# Fitting a nanobody to an acidic patch on ribosome-binding factor A

Carboxylates are awkward to bury: a binder that strips away their water has to offer hydrogen bonds or positive charge in return. This site on ribosome-binding factor A, from Candidatus Niyogibacteria, mixes acidic helical surfaces with hydrophobic side chains and a short loop. The binder is a nanobody, with three binding loops called CDR1 to CDR3.

Target: MANAKRSERAQTLILKLAADFIERDINPKETVTTVTRVELSPGMKEARVFISVWPDSREPEVLGLLKEAKRDFYEYMKKNFKIKYMPVFDFKADGGERARQKIEEILKNSK

Starting nanobody: QVQLVETGGGLVQAGGSLRLSCAASGSLSNIRGMGWFRQAPGKEREFVATILLTLGRTYYADSVKGRFTISRDNGKNMVYLQMHSLKPEDTAIYYCAASERYKYDPADAYDYWGQGTQVTVSS

Co-folded model of the target and the binder:
Amino acid sequence: MANAKRSERAQTLILKLAADFIERDINPKETVTTVTRVELSPGMKEARVFISVWPDSREPEVLGLLKEAKRDFYEYMKKNFKIKYMPVFDFKADGGERARQKIEEILKNSK
Amino acid sequence: QVQLVETGGGLVQAGGSLRLSCAASGSLSNIRGMGWFRQAPGKEREFVATILLTLGRTYYADSVKGRFTISRDNGKNMVYLQMHSLKPEDTAIYYCAASERYKYDPADAYDYWGQGTQVTVSS
Repeated sequence: MANAKRSERAQTLILKLAADFIERDINPKETVTTVTRVELSPGMKEARVFISVWPDSREPEVLGLLKEAKRDFYEYMKKNFKIKYMPVFDFKADGGERARQKIEEILKNSK
Repeated sequence: QVQLVETGGGLVQAGGSLRLSCAASGSLSNIRGMGWFRQAPGKEREFVATILLTLGRTYYADSVKGRFTISRDNGKNMVYLQMHSLKPEDTAIYYCAASERYKYDPADAYDYWGQGTQVTVSS
């Protein structure tokens, strides 16, 4: 119970911080990137940050920018995510139906 | 504080080539990308090319892909724009710019700018 709540709160905060970083420092013009979910390994040693990019054709570009920014993202997380042992972060494409539905909802609401 | 100095502009006939150079100096530890923008009279400043300094990825505006190549000099903080197959439409003031961010195409992502160098391509 307590560990599950702690893990859920950490995932939520990582998701918010990653979304903020991507919007400020990563997104090229005319792209939309959504952080769809975060997976934490046991003991929070690794964190996988899943993204979905619109249009689909620009997803490799955004993942490439995130690869360039890997060290800066870690330093950003050190400043903003107060935790004793910082996980190793990895960004992954989220090809699931949930990710597609979330992007469509964002595009519908951005009129 | 970062200072950028462009060289290599000039007059060239259509189909010709030029190489622009940008020397960066000052406090460079936070610079993540260096690139080129251009501005023709009466138009907005537009993205041309950027090289990211951590892994060396390059990005180009569609209008210059295949004709222009951006590169950097390891250890000297020099960035080059090699321009081939120049067209009259390439006539503009070319600005070197540096950014602390990874987003590369909006001009407002660039924190530092050179004074510009004129490139004129005659028919």

All structures and effects on binding described here come from computation, not experiment. Numbering runs sequentially along each chain, without an antibody scheme. Each design modifies the parent, the best sequence so far. Substituted residues always belong to the binder, and the residues they touch to the target.

## The flanks of the site

Problem 1: Leu53 grazes target Glu68, and Tyr59 rests on Glu61 and Leu65. What does p.Leu53Phe + p.Tyr59Lys do?

Solution: The design ranks far lower, with no reliable pose. Losing the tyrosine ring may cost packing, but the bulkier phenylalanine could also be responsible.

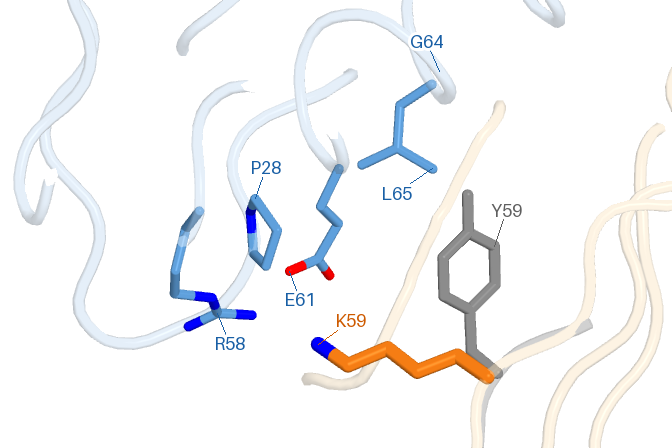
Overlaid on the parent's pose, p.Tyr59Lys appears near target Glu61 and Leu65, with the old side chain gray, the new orange and target residues blue. Here and below, any dashes link polar atoms that lie close in one sampled model; a bond that most other predictions lack is treated as absent in the text.

Problem 2: Besides Tyr59 on Glu61 and Leu65, Asp105 lies against target Pro28 and Lys29, hydrogen-bonding to the latter's backbone. How does p.Tyr59Gly + p.Asp105Glu fare?

Solution: It ranks far lower and has no dependable placement. Glycine removes the ring while glutamate lengthens the acid, and either might disturb the fit.

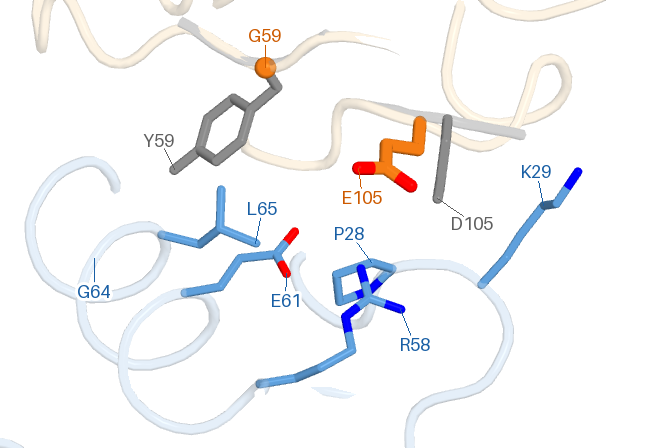
The p.Tyr59Gly + p.Asp105Glu overlay is shown with target Pro28, Lys29, Glu61 and Leu65.

Problem 3: Arg32 forms a salt bridge with target Asp72. What follows from p.Arg32Asp?

Solution: The modelled interface deteriorates sharply, leaving the pose uncertain. Attraction has probably become repulsion between acids.

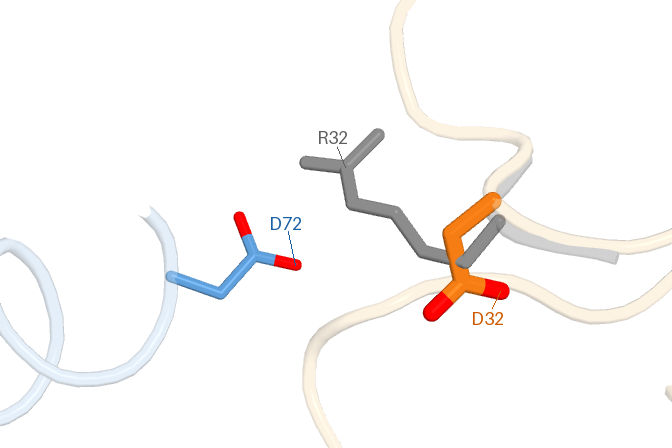
The p.Arg32Asp overlay is shown beside target Asp72.

## CDR3 and neighbouring CDR2

Problem 4: Lys103 hydrogen-bonds to the target backbone from Glu23 to Asp25. Tyr104 touches Pro28 and Leu65 and hydrogen-bonds to Arg58 and Glu61. What about p.Lys103Arg + p.Tyr104Trp?

Solution: This design ranks lower. Arg103 keeps the backbone bond with Asp25 but not those to Glu23 and Arg24, while Trp104 only brushes Pro28 and Glu61. Some CDR2 contacts disappear too, suggesting that the added bulk shifts the binder.

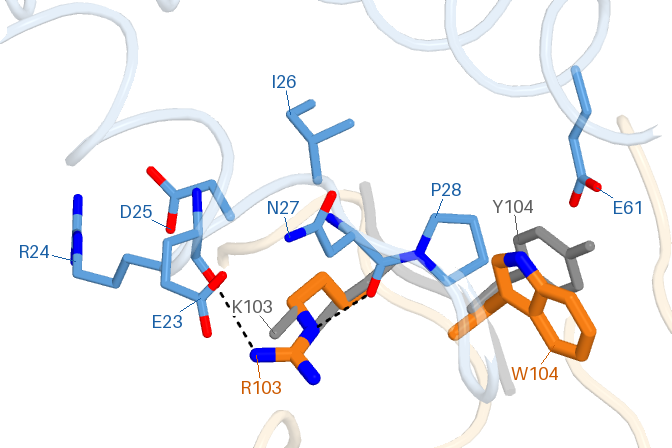
Here p.Lys103Arg + p.Tyr104Trp appears with target Glu23 through Pro28 and Glu61.

Problem 5: Leu52 leans on target Glu68, and Arg101 on Asp25. What is the effect of p.Leu52Gln + p.Arg101Tyr?

Solution: The ranking falls steeply, and no trustworthy pose emerges. Without contacts to inspect, the added polarity at 52 cannot be separated from the new ring at 101.

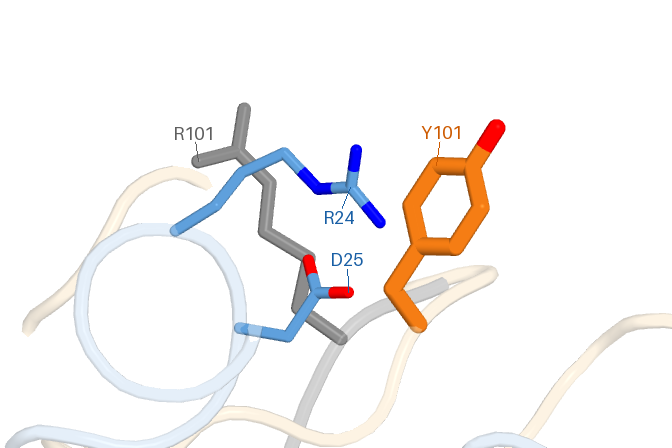
The p.Arg101Tyr overlay is shown with target Arg24 and Asp25.

Problem 6: Arg57 contacts target Gly64 and Glu68, close to positively charged Lys67. Tyr102 sits among Ile26, Glu68 and Ala69 and hydrogen-bonds to Asp72 and the Asp25 backbone. How does p.Arg57Leu + p.Tyr102Phe compare?

Solution: It ranks far lower, without a settled pose. Phenylalanine lacks a hydroxyl for Asp72, a plausible cost, though leucine also removes polar groups.

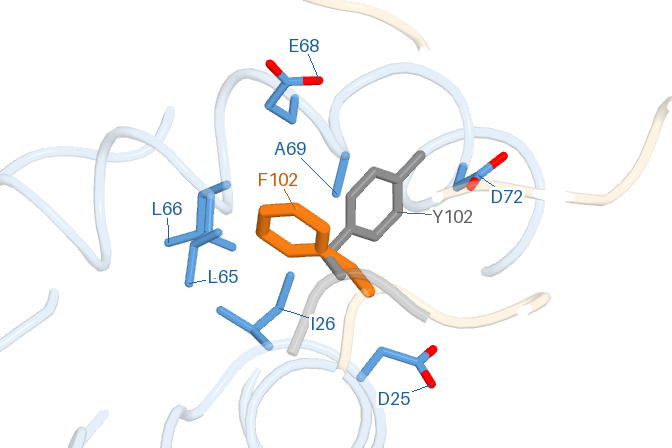
The p.Tyr102Phe overlay is shown among target Asp25, Ile26, Glu68, Ala69 and Asp72.

Problem 7: Arg101 meets target Asp25, while Tyr104 spans Pro28, Arg58, Glu61 and Leu65. Where does p.Arg101His + p.Tyr104Arg rank?

Solution: Far lower, with its placement unresolved. Arginine at 104 may sit poorly between Leu65 and positive Arg58, but the histidine's share is unknown.

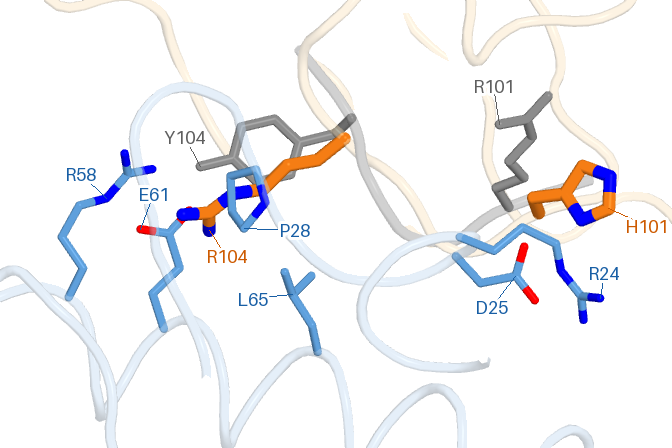
The p.Arg101His + p.Tyr104Arg overlay is shown with target Asp25, Arg58, Glu61 and Leu65.

Problem 8: Lys103 runs along target Glu23 through Asn27. What happens with p.Lys103Asp?

Solution: The modelled interface deteriorates severely, and no convincing pose remains. A short acid probably suits neither the backbone carbonyls nor nearby Glu23 and Asp25.

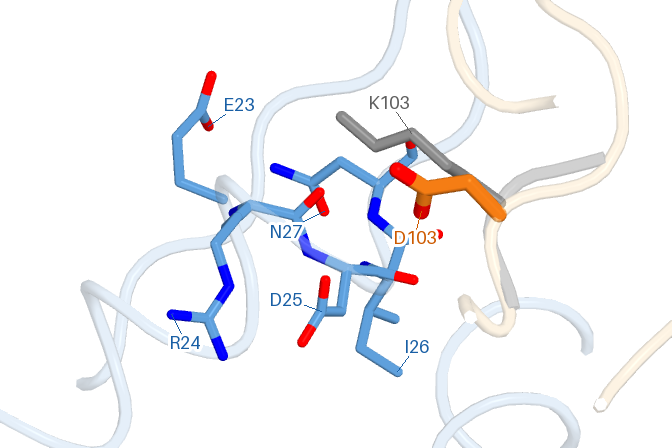
The p.Lys103Asp overlay is shown beside target Glu23 through Asn27.

## Around Glu68 and the target loop

Problem 9: Gly33 has no stable target contact, and Arg57 lies against Gly64 and Glu68, near Lys67. What does p.Gly33Ile + p.Arg57Ser bring?

Solution: The design ranks higher and becomes the parent. Ser57 hydrogen-bonds to Glu68 and removes the like charge near Lys67. Ile33 makes no lasting contact but might shape the binder's loops, so neither substitution earns sole credit.

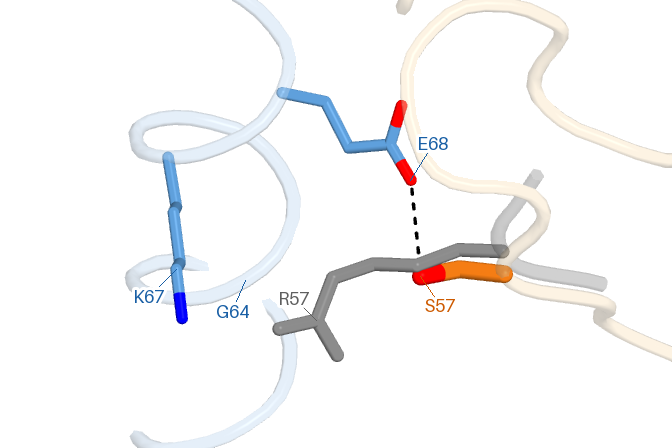
Here p.Arg57Ser appears with target Gly64, Lys67 and Glu68.

Problem 10: Leu55 packs against target Lys67 and Glu68, bonding to the latter through its backbone. How does p.Leu55Ser perform?

Solution: The modelled interface improves, and the substitution is carried forward. Ser55 hydrogen-bonds to Glu68, and binder Lys103 gains a salt bridge with Glu23, although several CDR2 bonds to Glu68 vanish. A hydroxyl probably suits this carboxylate better than hydrocarbon does.

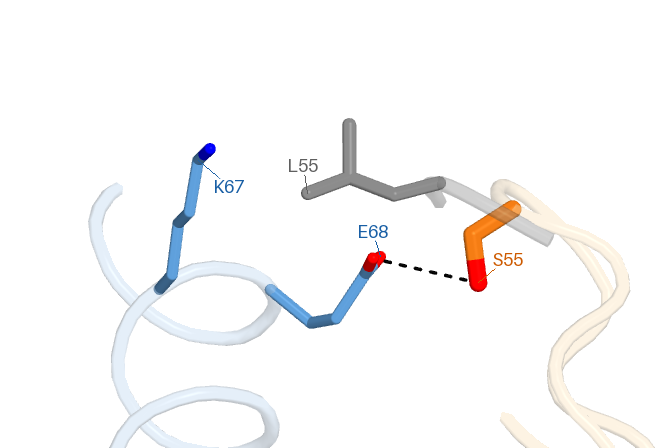
Here p.Leu55Ser appears beside target Lys67 and Glu68.

Problem 11: Pro106 rests on target Lys29. What comes of p.Pro106Val?

Solution: It ranks higher, giving a new parent. Val106 still touches Lys29, while binder Lys103 trades its Glu23 salt bridge for a bond to the Asn27 backbone. Removing proline's constraint may let CDR3 settle differently.

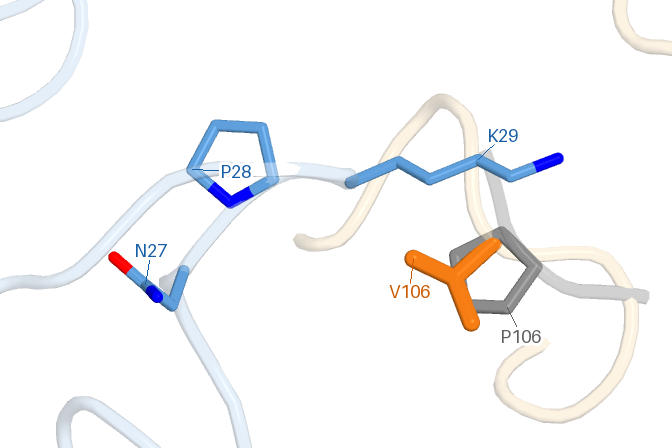
Here p.Pro106Val appears with target Asn27, Pro28 and Lys29.

## Along the loop and across the helix

Problem 12: Leu52 touches target Glu68, and Tyr104 contacts Pro28, Arg58, Glu61 and Leu65. What results from p.Leu52Lys + p.Tyr104Asp?

Solution: The design ranks far lower and lacks a credible pose. Both substitutions replace packing surface with charge, and Asp104 could also repel Glu61.

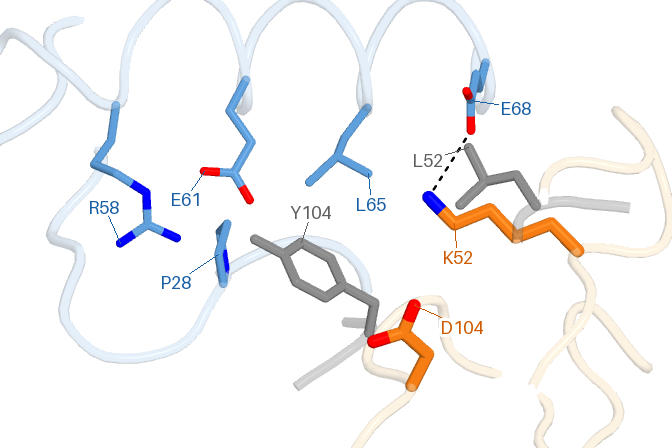
The p.Leu52Lys + p.Tyr104Asp overlay is shown with target Glu61, Leu65 and Glu68.

Problem 13: Lys103 now hydrogen-bonds to the backbone of target Glu23, Asp25 and Asn27. How does p.Lys103Glu fare?

Solution: The modelled interface deteriorates greatly. Glu103 still touches Asp25 and Ile26, but those hydrogen bonds are gone. As with aspartate, the likely trouble is negative charge where carbonyls need a donor.

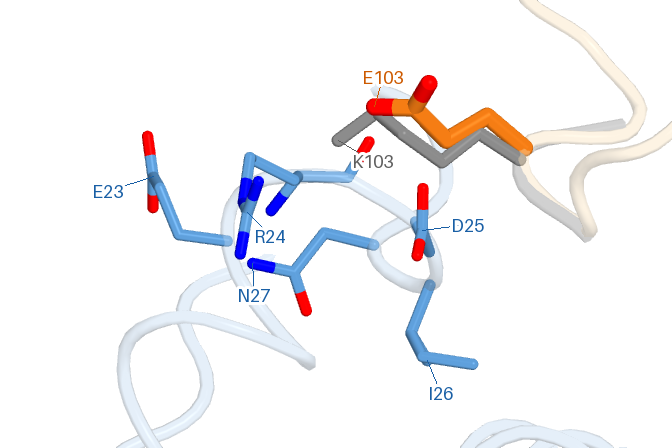
Here p.Lys103Glu appears alongside target Glu23 through Asn27.

Problem 14: Tyr59 covers target Glu61 and Leu65, while Lys103 bonds to the backbone around Asp25. What about p.Tyr59Arg + p.Lys103Leu?

Solution: It ranks far lower. Arg59 scarcely reaches Glu61 and Leu65, and Leu103 packs along Asp25 to Asn27 without hydrogen bonds. Either loss could explain the drop.

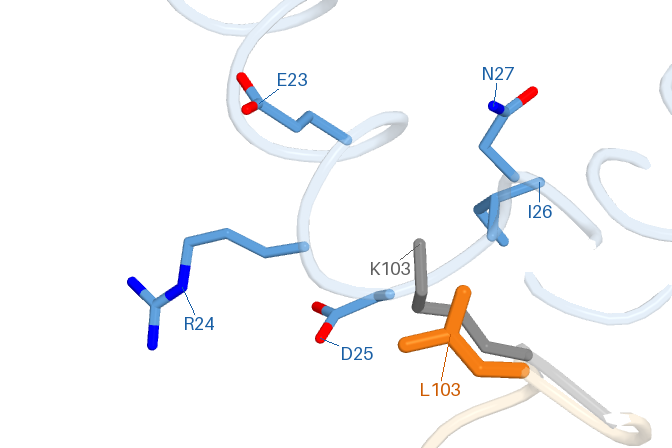
Here p.Lys103Leu appears alongside target Glu23 through Asn27.

Problem 15: Ser55 hydrogen-bonds to target Glu68. What does p.Ser55Val change?

Solution: The modelled interface deteriorates. Val55 touches Glu68 without bonding to it. Together with the earlier leucine, this suggests that the hydroxyl matters.

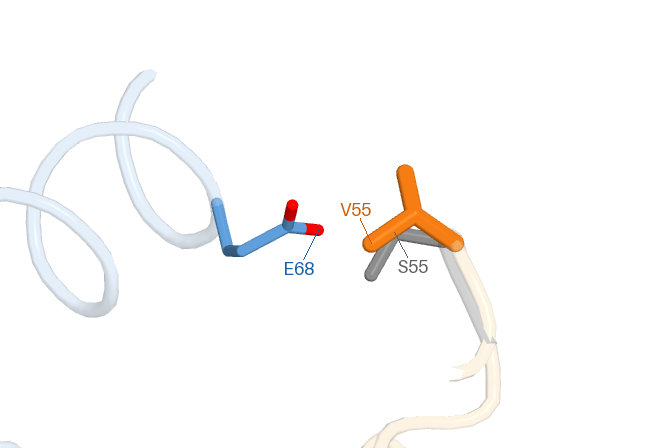
Here p.Ser55Val appears beside target Glu68.

Problem 16: Lys103 follows the target backbone from Glu23 to Asn27, and Tyr104 reaches Pro28, Arg58, Glu61 and Leu65. Where does p.Lys103Arg + p.Tyr104Ile land?

Solution: It ranks higher and takes over as parent. Arg103 packs along Arg24 to Asn27, retaining backbone bonds with Asp25 and Asn27. Ile104 touches only Leu65, which binder Leu52 now also reaches. Arg103 appeared in design 4 as well, so isoleucine may fit better than tryptophan, although the parents differ.

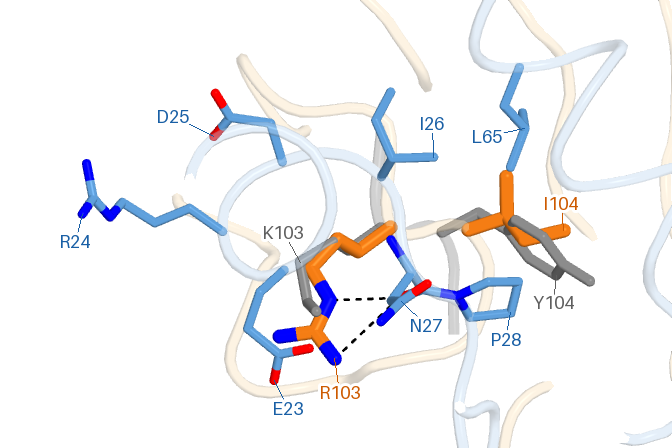
Here p.Lys103Arg + p.Tyr104Ile appears with target Glu23 through Pro28 and Leu65.

## Beside Glu68 and Asp25

Problem 17: Thr54 now only skims target Glu68. What is the effect of p.Thr54Ala?

Solution: The ranking is essentially unchanged, and the parent stays. Ala54 makes similarly faint contact, so the threonine probably contributes little here.

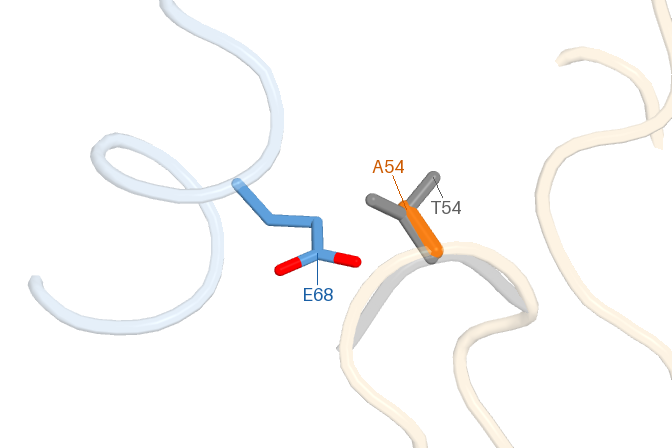
Here p.Thr54Ala appears near target Glu68.

Problem 18: Arg101 rests on target Asp25 and hydrogen-bonds to the Arg24 backbone. How does p.Arg101Thr compare?

Solution: It ranks about level with the parent, which is retained. Thr101 keeps the packing but loses the bond, suggesting that this bond and the charge are dispensable.

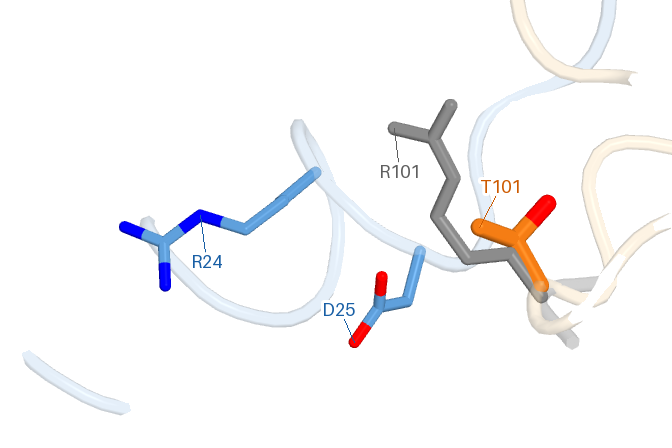
Here p.Arg101Thr appears with target Arg24 and Asp25.

Problem 19: Leu52 packs against target Leu65 and Glu68. What follows from p.Leu52Glu?

Solution: The design ranks lower. Glu52 gives up that packing and puts negative charge near Glu68, while binder Ser55 loses its hydrogen bond there. Repulsion and lost hydrophobic contact probably both contribute.

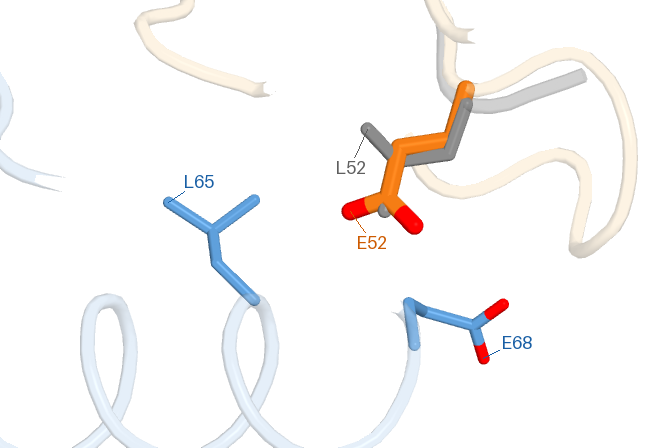
Here p.Leu52Glu appears with target Leu65 and Glu68.

## The whole interface

Design 16 is the best overall. It carries p.Gly33Ile + p.Leu55Ser + p.Arg57Ser + p.Lys103Arg + p.Tyr104Ile + p.Pro106Val and ranks far higher than the start, with a confidently predicted interface.

Final nanobody: QVQLVETGGGLVQAGGSLRLSCAASGSLSNIRIMGWFRQAPGKEREFVATILLTSGSTYYADSVKGRFTISRDNGKNMVYLQMHSLKPEDTAIYYCAASERYRIDVADAYDYWGQGTQVTVSS

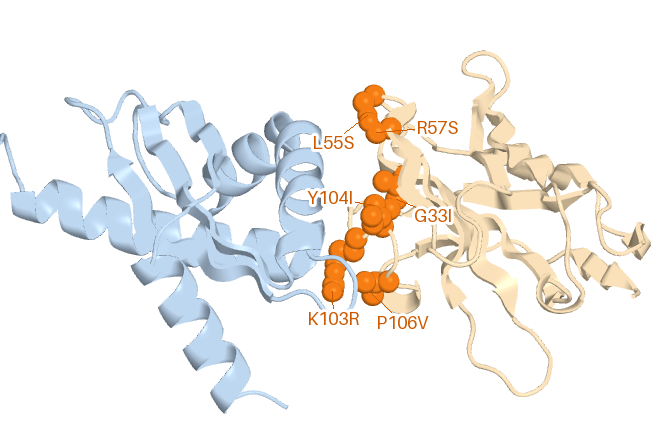
The final complex shows the target in pale blue, the binder in pale orange and the side chains that differ from the start as orange spheres.

The predictions favor a long, positive hydrogen-bond donor at binder position 103, lying along target Arg24 to Asn27. They also favor Arg32 opposite target Asp72 and a small hydroxyl at 55 for Glu68.

Around target Leu65, the preferred design packs Leu52, Tyr59 and Ile104. Its Tyr102 links Asp25 and Ile26 to Asp72, while Asp105 and Val106 cover Pro28 and Lys29, with Asp105 also forming a salt bridge to Arg58. Positions 59, 102, 104 and 105 were only changed in pairs, so their individual needs are less certain. Alanine at 54 and threonine at 101 are each tolerated.

Above all, the predictions argue against acids at binder positions 32, 52 and 103, and against hydrocarbon in place of the hydroxyl at 55.